Scientist: The target is an HTH HARE-type domain-containing protein from Mycoplasmatota.

Target sequence: MKTMLDLAIEFLSENKDQDYEFDQIFNHVEENLKSSWEANFVSDRNNYEQVRTKKLGELYRLLTVDGSFIRTHEGLWQLNQQKFN

Starting nanobody, numbered sequentially: QVQLQESGGGLVQAGGSLRLSCAASGNTSGIFLMGWYRQAPGKERELVASIIDVSNTKYADSVKGRFTISRDNAKNTVYLQMNSLKPEDTAVYYCAAMSVFSESFDFDDEDAYDYWGQGTQVTVSS

Folding the sequences together gives this model.
């Protein structure tokens, strides 16, 4: 199973000439992991929207702290090209 | 260290509009979520609207369709456009921000917000 990190790198690698909004990266991650999140985290006390909000926070933290990613001064995201050639 | 600075509050007649602004300054790179809370006299503080990045928004039911939150990441500023204002919208409005280091990432949990503005008064007269 691909991780959030794997998917974020995958998305940006295929489109490396463009900067993307966080939400575009998250949509790619969500498309690939939604079934797993529903199976593992959704419950009677924790609906999908609550799970999704936590996953949004987890991805945002990942992009902010991981050296693979750069946030532009316009608030968009790209790969750190020094780490990928 | 982040500072939040609200502006745009004031007195307006019912049916009118106001636009609130909240500028974030300092070390803003770790700000995950920004939003607006309000507190009317004698009431608990309540979430009005929140935004993650530029498009993931949440609204209190009482303001849906009347209020719009937006965020300009280049200016580190969040806005609240308030239309069709009612006397029950009268409150102190607080800007709040949640960092990526929040333990809960729960937009409804007041304690998850790490930074708060001083508040701006909105008064809607009939």
């Amino acid at each position: 199973m691909k991780t959030m990190l794997d998917l974020a790198i995958e998305f940006l690698s295929e489109n490396k000439d463009q900067d993307y909004e966080f939400d575009q990266i998250f949509n790619h991650v969500e498309e690939n992991l939604k079934s797993s999140w529903e199976a593992n985290f959704v419950s009677d006390r924790n609906n999908y929207e609550q799970v999704r909000t936590k996953k949004l926070g987890e991805l945002y933290r990942l992009l902010t702290v991981d050296g693979s990613f750069i946030r532009t001064h316009e608030g968009l995201w790209q790969l750190n090209q020094q780490k990928f050639n | 260290q982040v500072q939040l600075q609200e502006s745009g509050g004031g007195l307006v007649q019912a049916g009118g509009s106001l636009r609130l602004s909240c500028a974030a300054s300092g070390n803003t790179s770790g700000i995950f979520l920004m939003g607006w809370y309000r507190q009317a006299p004698g009431k608990e503080r309540e979430l009005v609207a929140s935004i993650i990045d530029v498009s993931n928004t949440k609204y209190a039911d009482s303001v849906k369709g009347r209020f719009t939150i937006s965020r300009d990441n280049a200016k580190n500023t969040v806005y609240l456009q308030m239309n069709s204002l009612k006397p029950e919208d009268t409150a102190v409005y607080y800007c709040a921000a949640m960092s990526v280091f929040s333990e809960s990432f729960d937009f409804d949990d007041e304690d998850a917000y790490d930074y708060w503005g001083q508040g701006t008064q909105v008064t809607v007269s009939s």

Colleague: All structures and binding effects here are computed, not measured.

Scientist: The first step is D53→S in the binder's CDR2. The aspartate touches target F22, close to E21 and D23. What does this do to affinity?

Colleague: It is predicted to raise it, making this design the incumbent. Serine hydrogen-bonds to target D23, and binder I52 gains contact with F22. Removing a negative charge beside two others probably relieves repulsion.

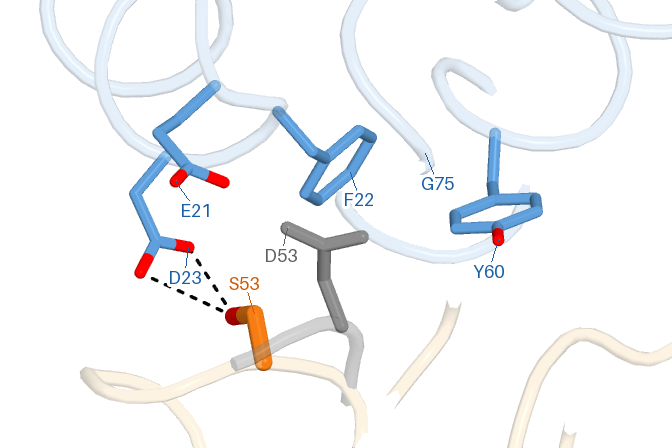
D53→S near target E21, F22 and D23, with the old side chain gray, the new orange and target residues blue. In every panel, a dashed line is a polar contact in that particular model; only those that persist from model to model count as bonds in the text.

Scientist: Both serines in S53→L + S55→D hydrogen-bond to target D23. Does this pair give a stronger partner than the incumbent?

Colleague: No, a far weaker one in the predictions. Leucine reaches target F22 and Y60, but both serines' bonds to D23 vanish, as does binder N56's. Those losses and the new aspartate beside D23 probably matter, though the changes aren't separated.

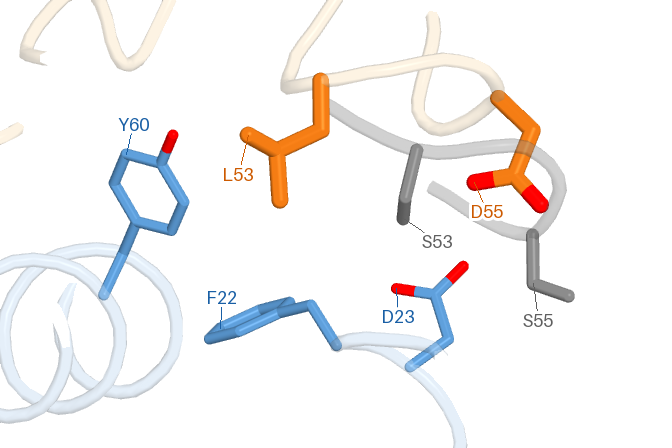
S53→L + S55→D with target F22, D23 and Y60.

Scientist: Binder I52 rests against target F22 and L56, while binder N56 touches that leucine and hydrogen-bonds to D23 and R52. What is the expected effect of I52→L + N56→L?

Colleague: Essentially none. Position 52 trades target L56 for Y60, and position 56 contacts F22, D23 and L56. Added packing may offset the lost hydrogen bonds. The incumbent stays.

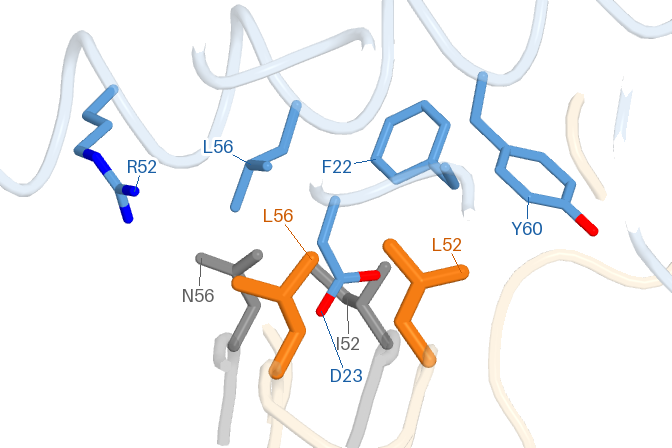
I52→L + N56→L among target F22, D23, R52, L56 and Y60.

Scientist: In CDR1, S29 only grazes target T64 and R71. What does S29→F do to affinity?

Colleague: The prediction leaves it about level. The ring meets target T64 and the backbone bonds to R71, but these apparently peripheral contacts add little.

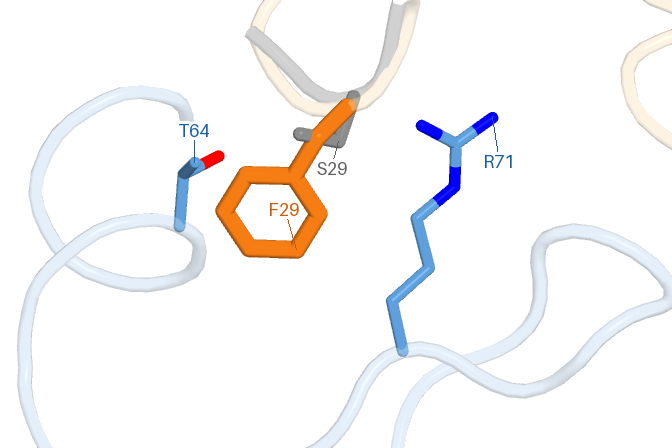
S29→F beside target T64 and R71.

Scientist: Binder S55 bonds to target D23 through side chain and backbone. Does S55→A make a stronger partner?

Colleague: No, an equivalent one as modelled. Alanine still touches D23 and keeps the backbone bond, suggesting the hydroxyl is dispensable.

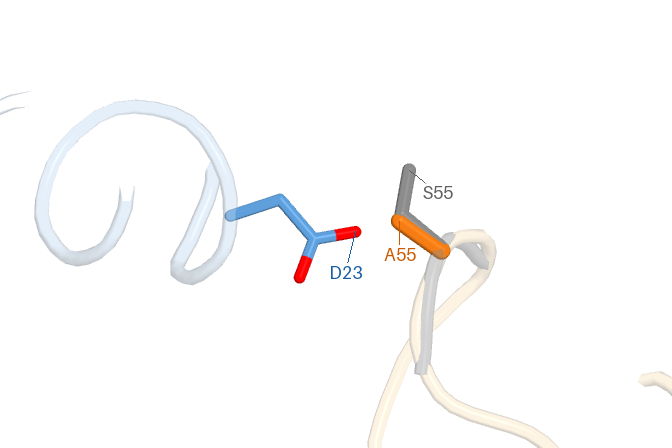
S55→A beside target D23.

Scientist: In CDR3, F105 lies against target G57 and R61. What should we expect from F105→Y?

Colleague: No appreciable effect on binding. Tyrosine keeps target G57 and exchanges R61 for K54, with no new hydrogen bond to reward its hydroxyl.

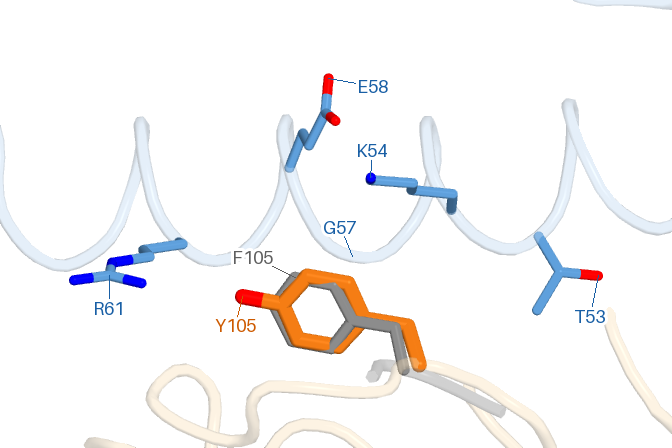
F105→Y with target K54, G57 and R61.

Scientist: CDR1's F32 covers L56, G57 and Y60 on a target helix. What does F32→V do to affinity?

Colleague: It reduces predicted affinity. Valine retains only Y60, and contact with target F22 passes from binder I52 to S53. Covering less of the helix may be the cost.

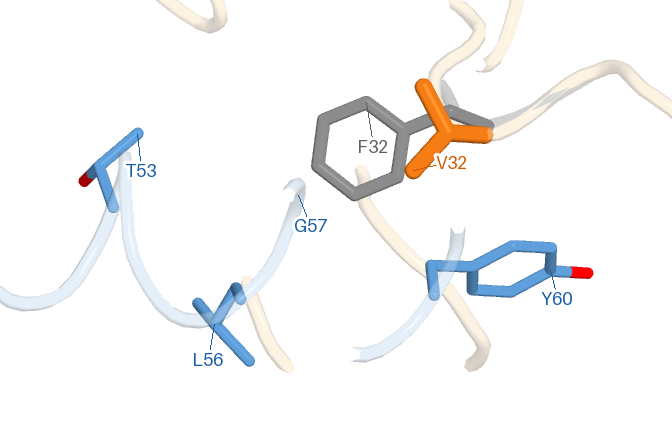
F32→V facing target L56, G57 and Y60.

Scientist: Binder S53 and N56 both bond to target D23, and N56 also to R52. Does S53→T + N56→F beat the incumbent?

Colleague: No, the predicted partner is weaker. Threonine keeps the D23 bond and touches F22. Phenylalanine contacts target D23, F26 and L56 but loses both hydrogen bonds. The earlier leucine design lost them without a net penalty, so bulk at either position may be responsible.

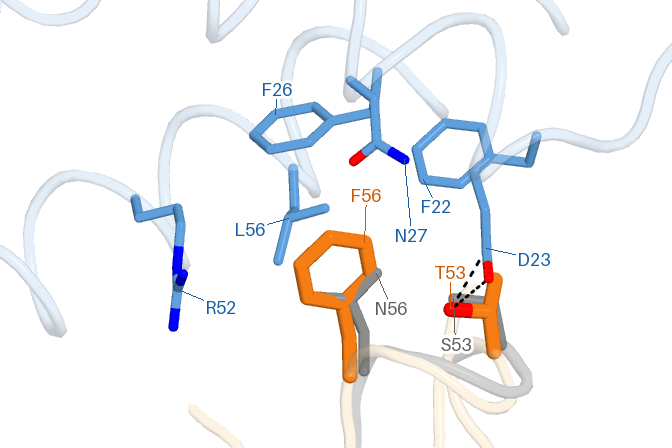
S53→T + N56→F near target F22, D23, F26, R52 and L56.

Scientist: S29→R + F32→G replaces the serine skimming target T64 and R71, and the ring over L56, G57 and Y60. What is the expected effect?

Colleague: Binding should stay about the same. Glycine hardly reaches target Y60, but arginine bonds to T64's backbone, binder I52 picks up Y60, and binder S104's backbone bonds to target K54. These gains may compensate for the missing ring.

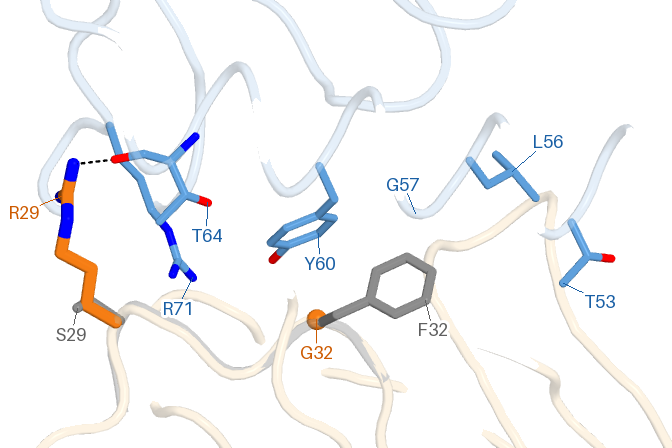
S29→R + F32→G with target L56, G57, Y60, T64 and R71.

Scientist: The incumbent still has F32 across target L56, G57 and Y60. What does F32→L do to affinity?

Colleague: Computed affinity hardly moves. Leucine loses target L56 but holds G57 and Y60, so its longer reach may preserve enough packing where valine's doesn't.

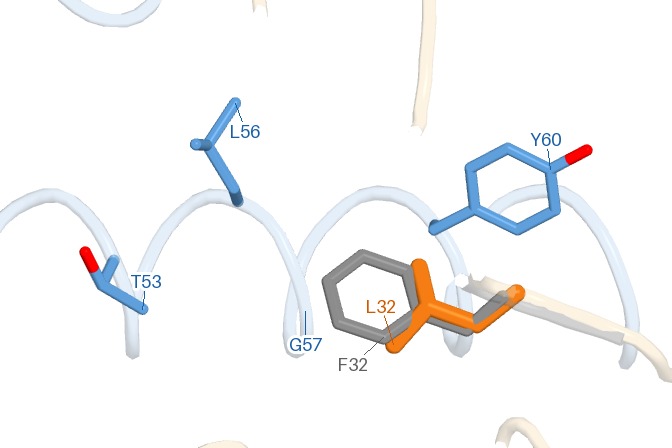
F32→L facing target L56, G57 and Y60.

Scientist: Does I52→V, at the residue touching target F22 and L56, give a stronger partner?

Colleague: Yes, a stronger one by prediction, and it becomes the incumbent. Valine contacts target F22 and Y60. Leucine reached the same pair, so contacts alone don't explain it; the smaller side chain may simply fit better.

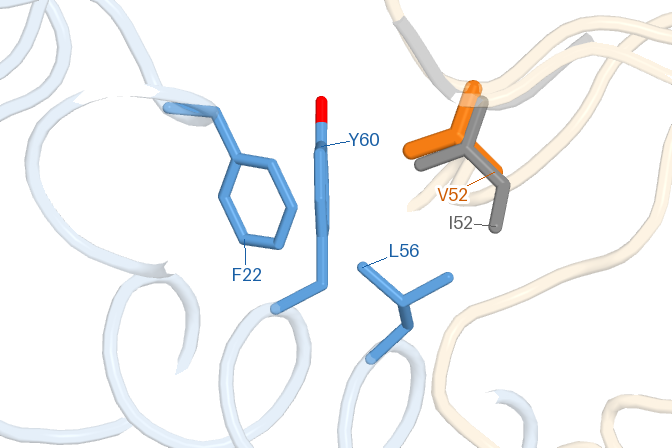
I52→V among target F22, L56 and Y60.

Scientist: CDR3's V100 nestles against target Y60, R61 and T64, with a backbone bond to R61. What is expected of V100→Q?

Colleague: Greatly diminished binding. Glutamine makes no lasting contact, binder F101 loses target V65, and binder S102 and F105 both lose R61. The compact, nonpolar valine seems to anchor the loop.

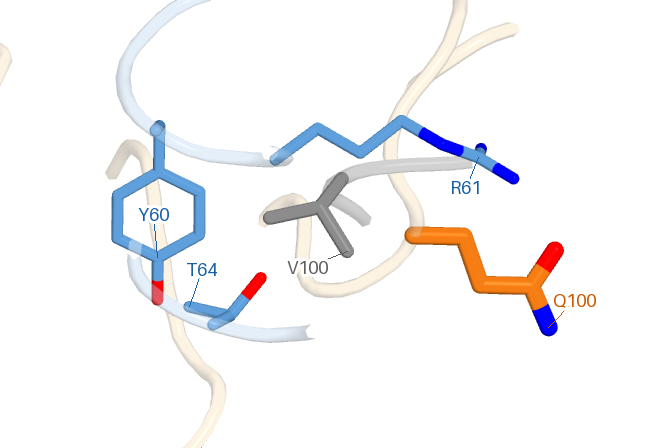
V100→Q near target Y60, R61 and T64.

Scientist: Binder S53 bonds to target D23, and F105 now touches G57, E58 and R61. What does S53→D + F105→Y do to affinity?

Colleague: It lowers it sharply in the model. Aspartate bonds to the backbone of target F22 and D23 but sits near the charges of E21 and D23. Tyrosine swaps R61 for K54, and binder S102 loses its R61 bond. F105→Y was neutral earlier, so charge repulsion is the likelier cause.

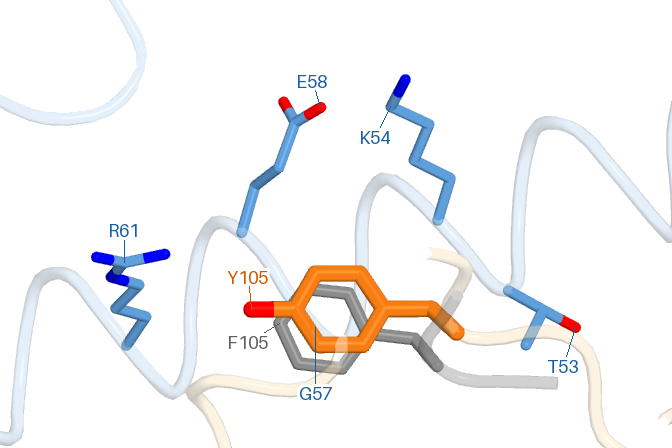
F105→Y with target K54, G57, E58 and R61.

Scientist: Does S53→E, again replacing the serine bonded to target D23, give a stronger partner?

Colleague: No, a much weaker one is predicted, despite a salt bridge to target R71 and a hydrogen bond to Y60. Glutamate gives up the D23 bond and sits near E21, reinforcing the inference that acids suit this position poorly.

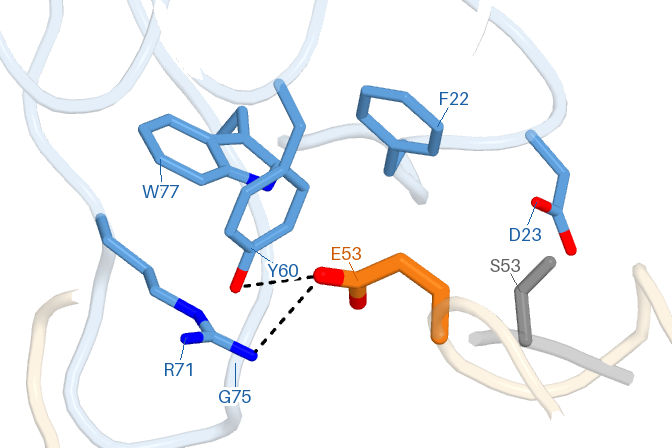
S53→E among target F22, D23, Y60 and R71.

Scientist: What is the expected effect of F32→Y, on the ring spanning target L56, G57 and Y60?

Colleague: It is expected to enhance binding, and it carries forward. Tyrosine keeps all that packing and adds a hydrogen bond to target G57's backbone, the likely source of the gain.

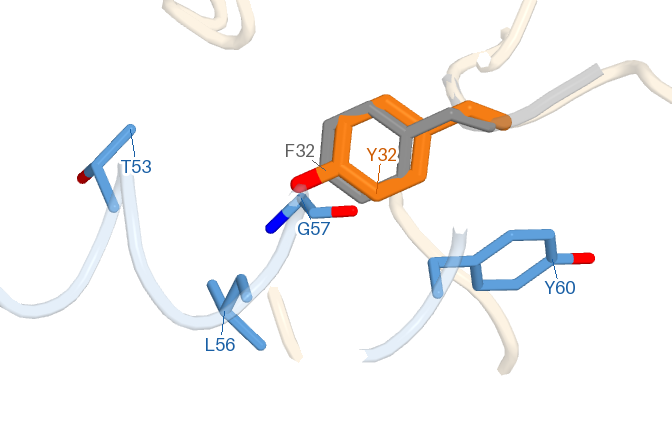
F32→Y against target L56, G57 and Y60.

Scientist: Binder V54 touches target E21, and its backbone bonds to D23. What does V54→S do to affinity?

Colleague: Predicted affinity is about unchanged, so valine stays. Serine's side chain bonds to target D23 in place of those contacts, apparently an even trade.

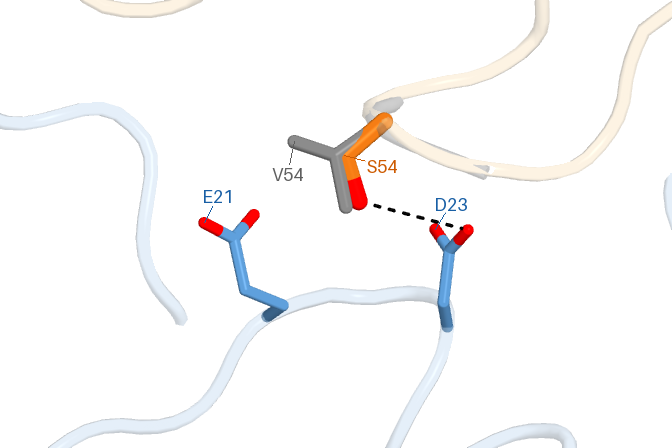
V54→S beside target E21 and D23.

Scientist: CDR3's S102 bonds to target R61 through its backbone. Does S102→L give a stronger partner?

Colleague: No, a far weaker one as computed. That bond survives, but binder V52 loses target Y60, F105 loses target E58, and F107 loses target L56. Leucine may distort the loop and shift the binder.

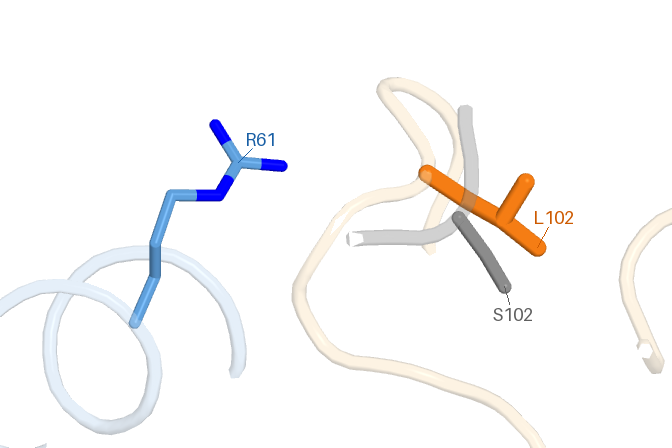
S102→L beside target R61.

Scientist: CDR1's G30 has no persistent contact, while CDR3's F107 leans on target T53 and L56. What is expected of G30→N + F107→P?

Colleague: Enhanced binding, giving a new incumbent. Asparagine just brushes target T64 and proline T53, while binder V52 gains target L56. Such light contacts explain little. Proline might stiffen the loop, but neither change can be credited alone.

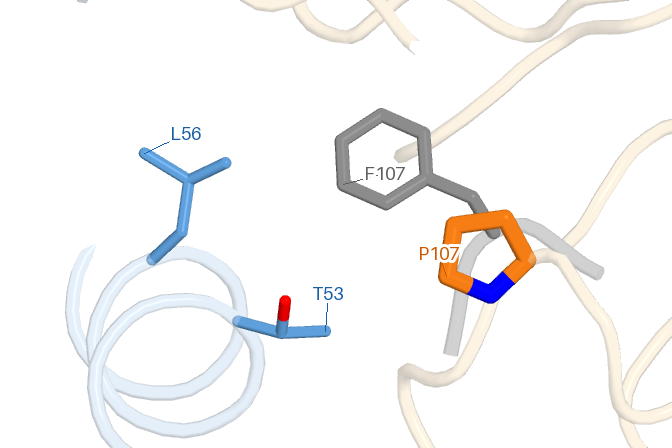
F107→P near target T53 and L56.

Scientist: Which design is best overall?

Colleague: That last one, carrying G30→N + F32→Y + I52→V + D53→S + F107→P. It is predicted to bind far better than the start, with a confidently modelled interface.

Final sequence: QVQLQESGGGLVQAGGSLRLSCAASGNTSNIYLMGWYRQAPGKERELVASIVSVSNTKYADSVKGRFTISRDNAKNTVYLQMNSLKPEDTAVYYCAAMSVFSESFDPDDEDAYDYWGQGTQVTVSS

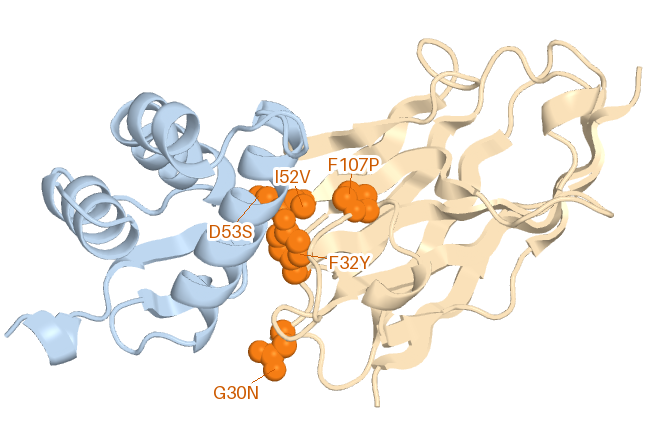
The final complex, target pale blue and binder pale orange, with changed side chains as orange spheres.

Scientist: What does this target want from a binder?

Colleague: The predictions favor small, uncharged residues around target E21 and D23. Binder S53, V54, S55 and N56 hydrogen-bond to D23, with serine preferred at 53 and some freedom at 54 and 55. Target F22, L56, G57 and Y60 favor a compact valine at binder 52 and a tyrosine at 32 that both packs and hydrogen-bonds.

Along target Y60 to V65, they favor keeping binder V100 and a small S102, with F101 and an aromatic at 105 alongside. Asparagine at 30 and proline at 107 are favored as a pair.

They disfavor acids at binder 53, valine at 32, glutamine at 100 and leucine at 102. Extra contacts alone, even a salt bridge, don't guarantee better predicted binding.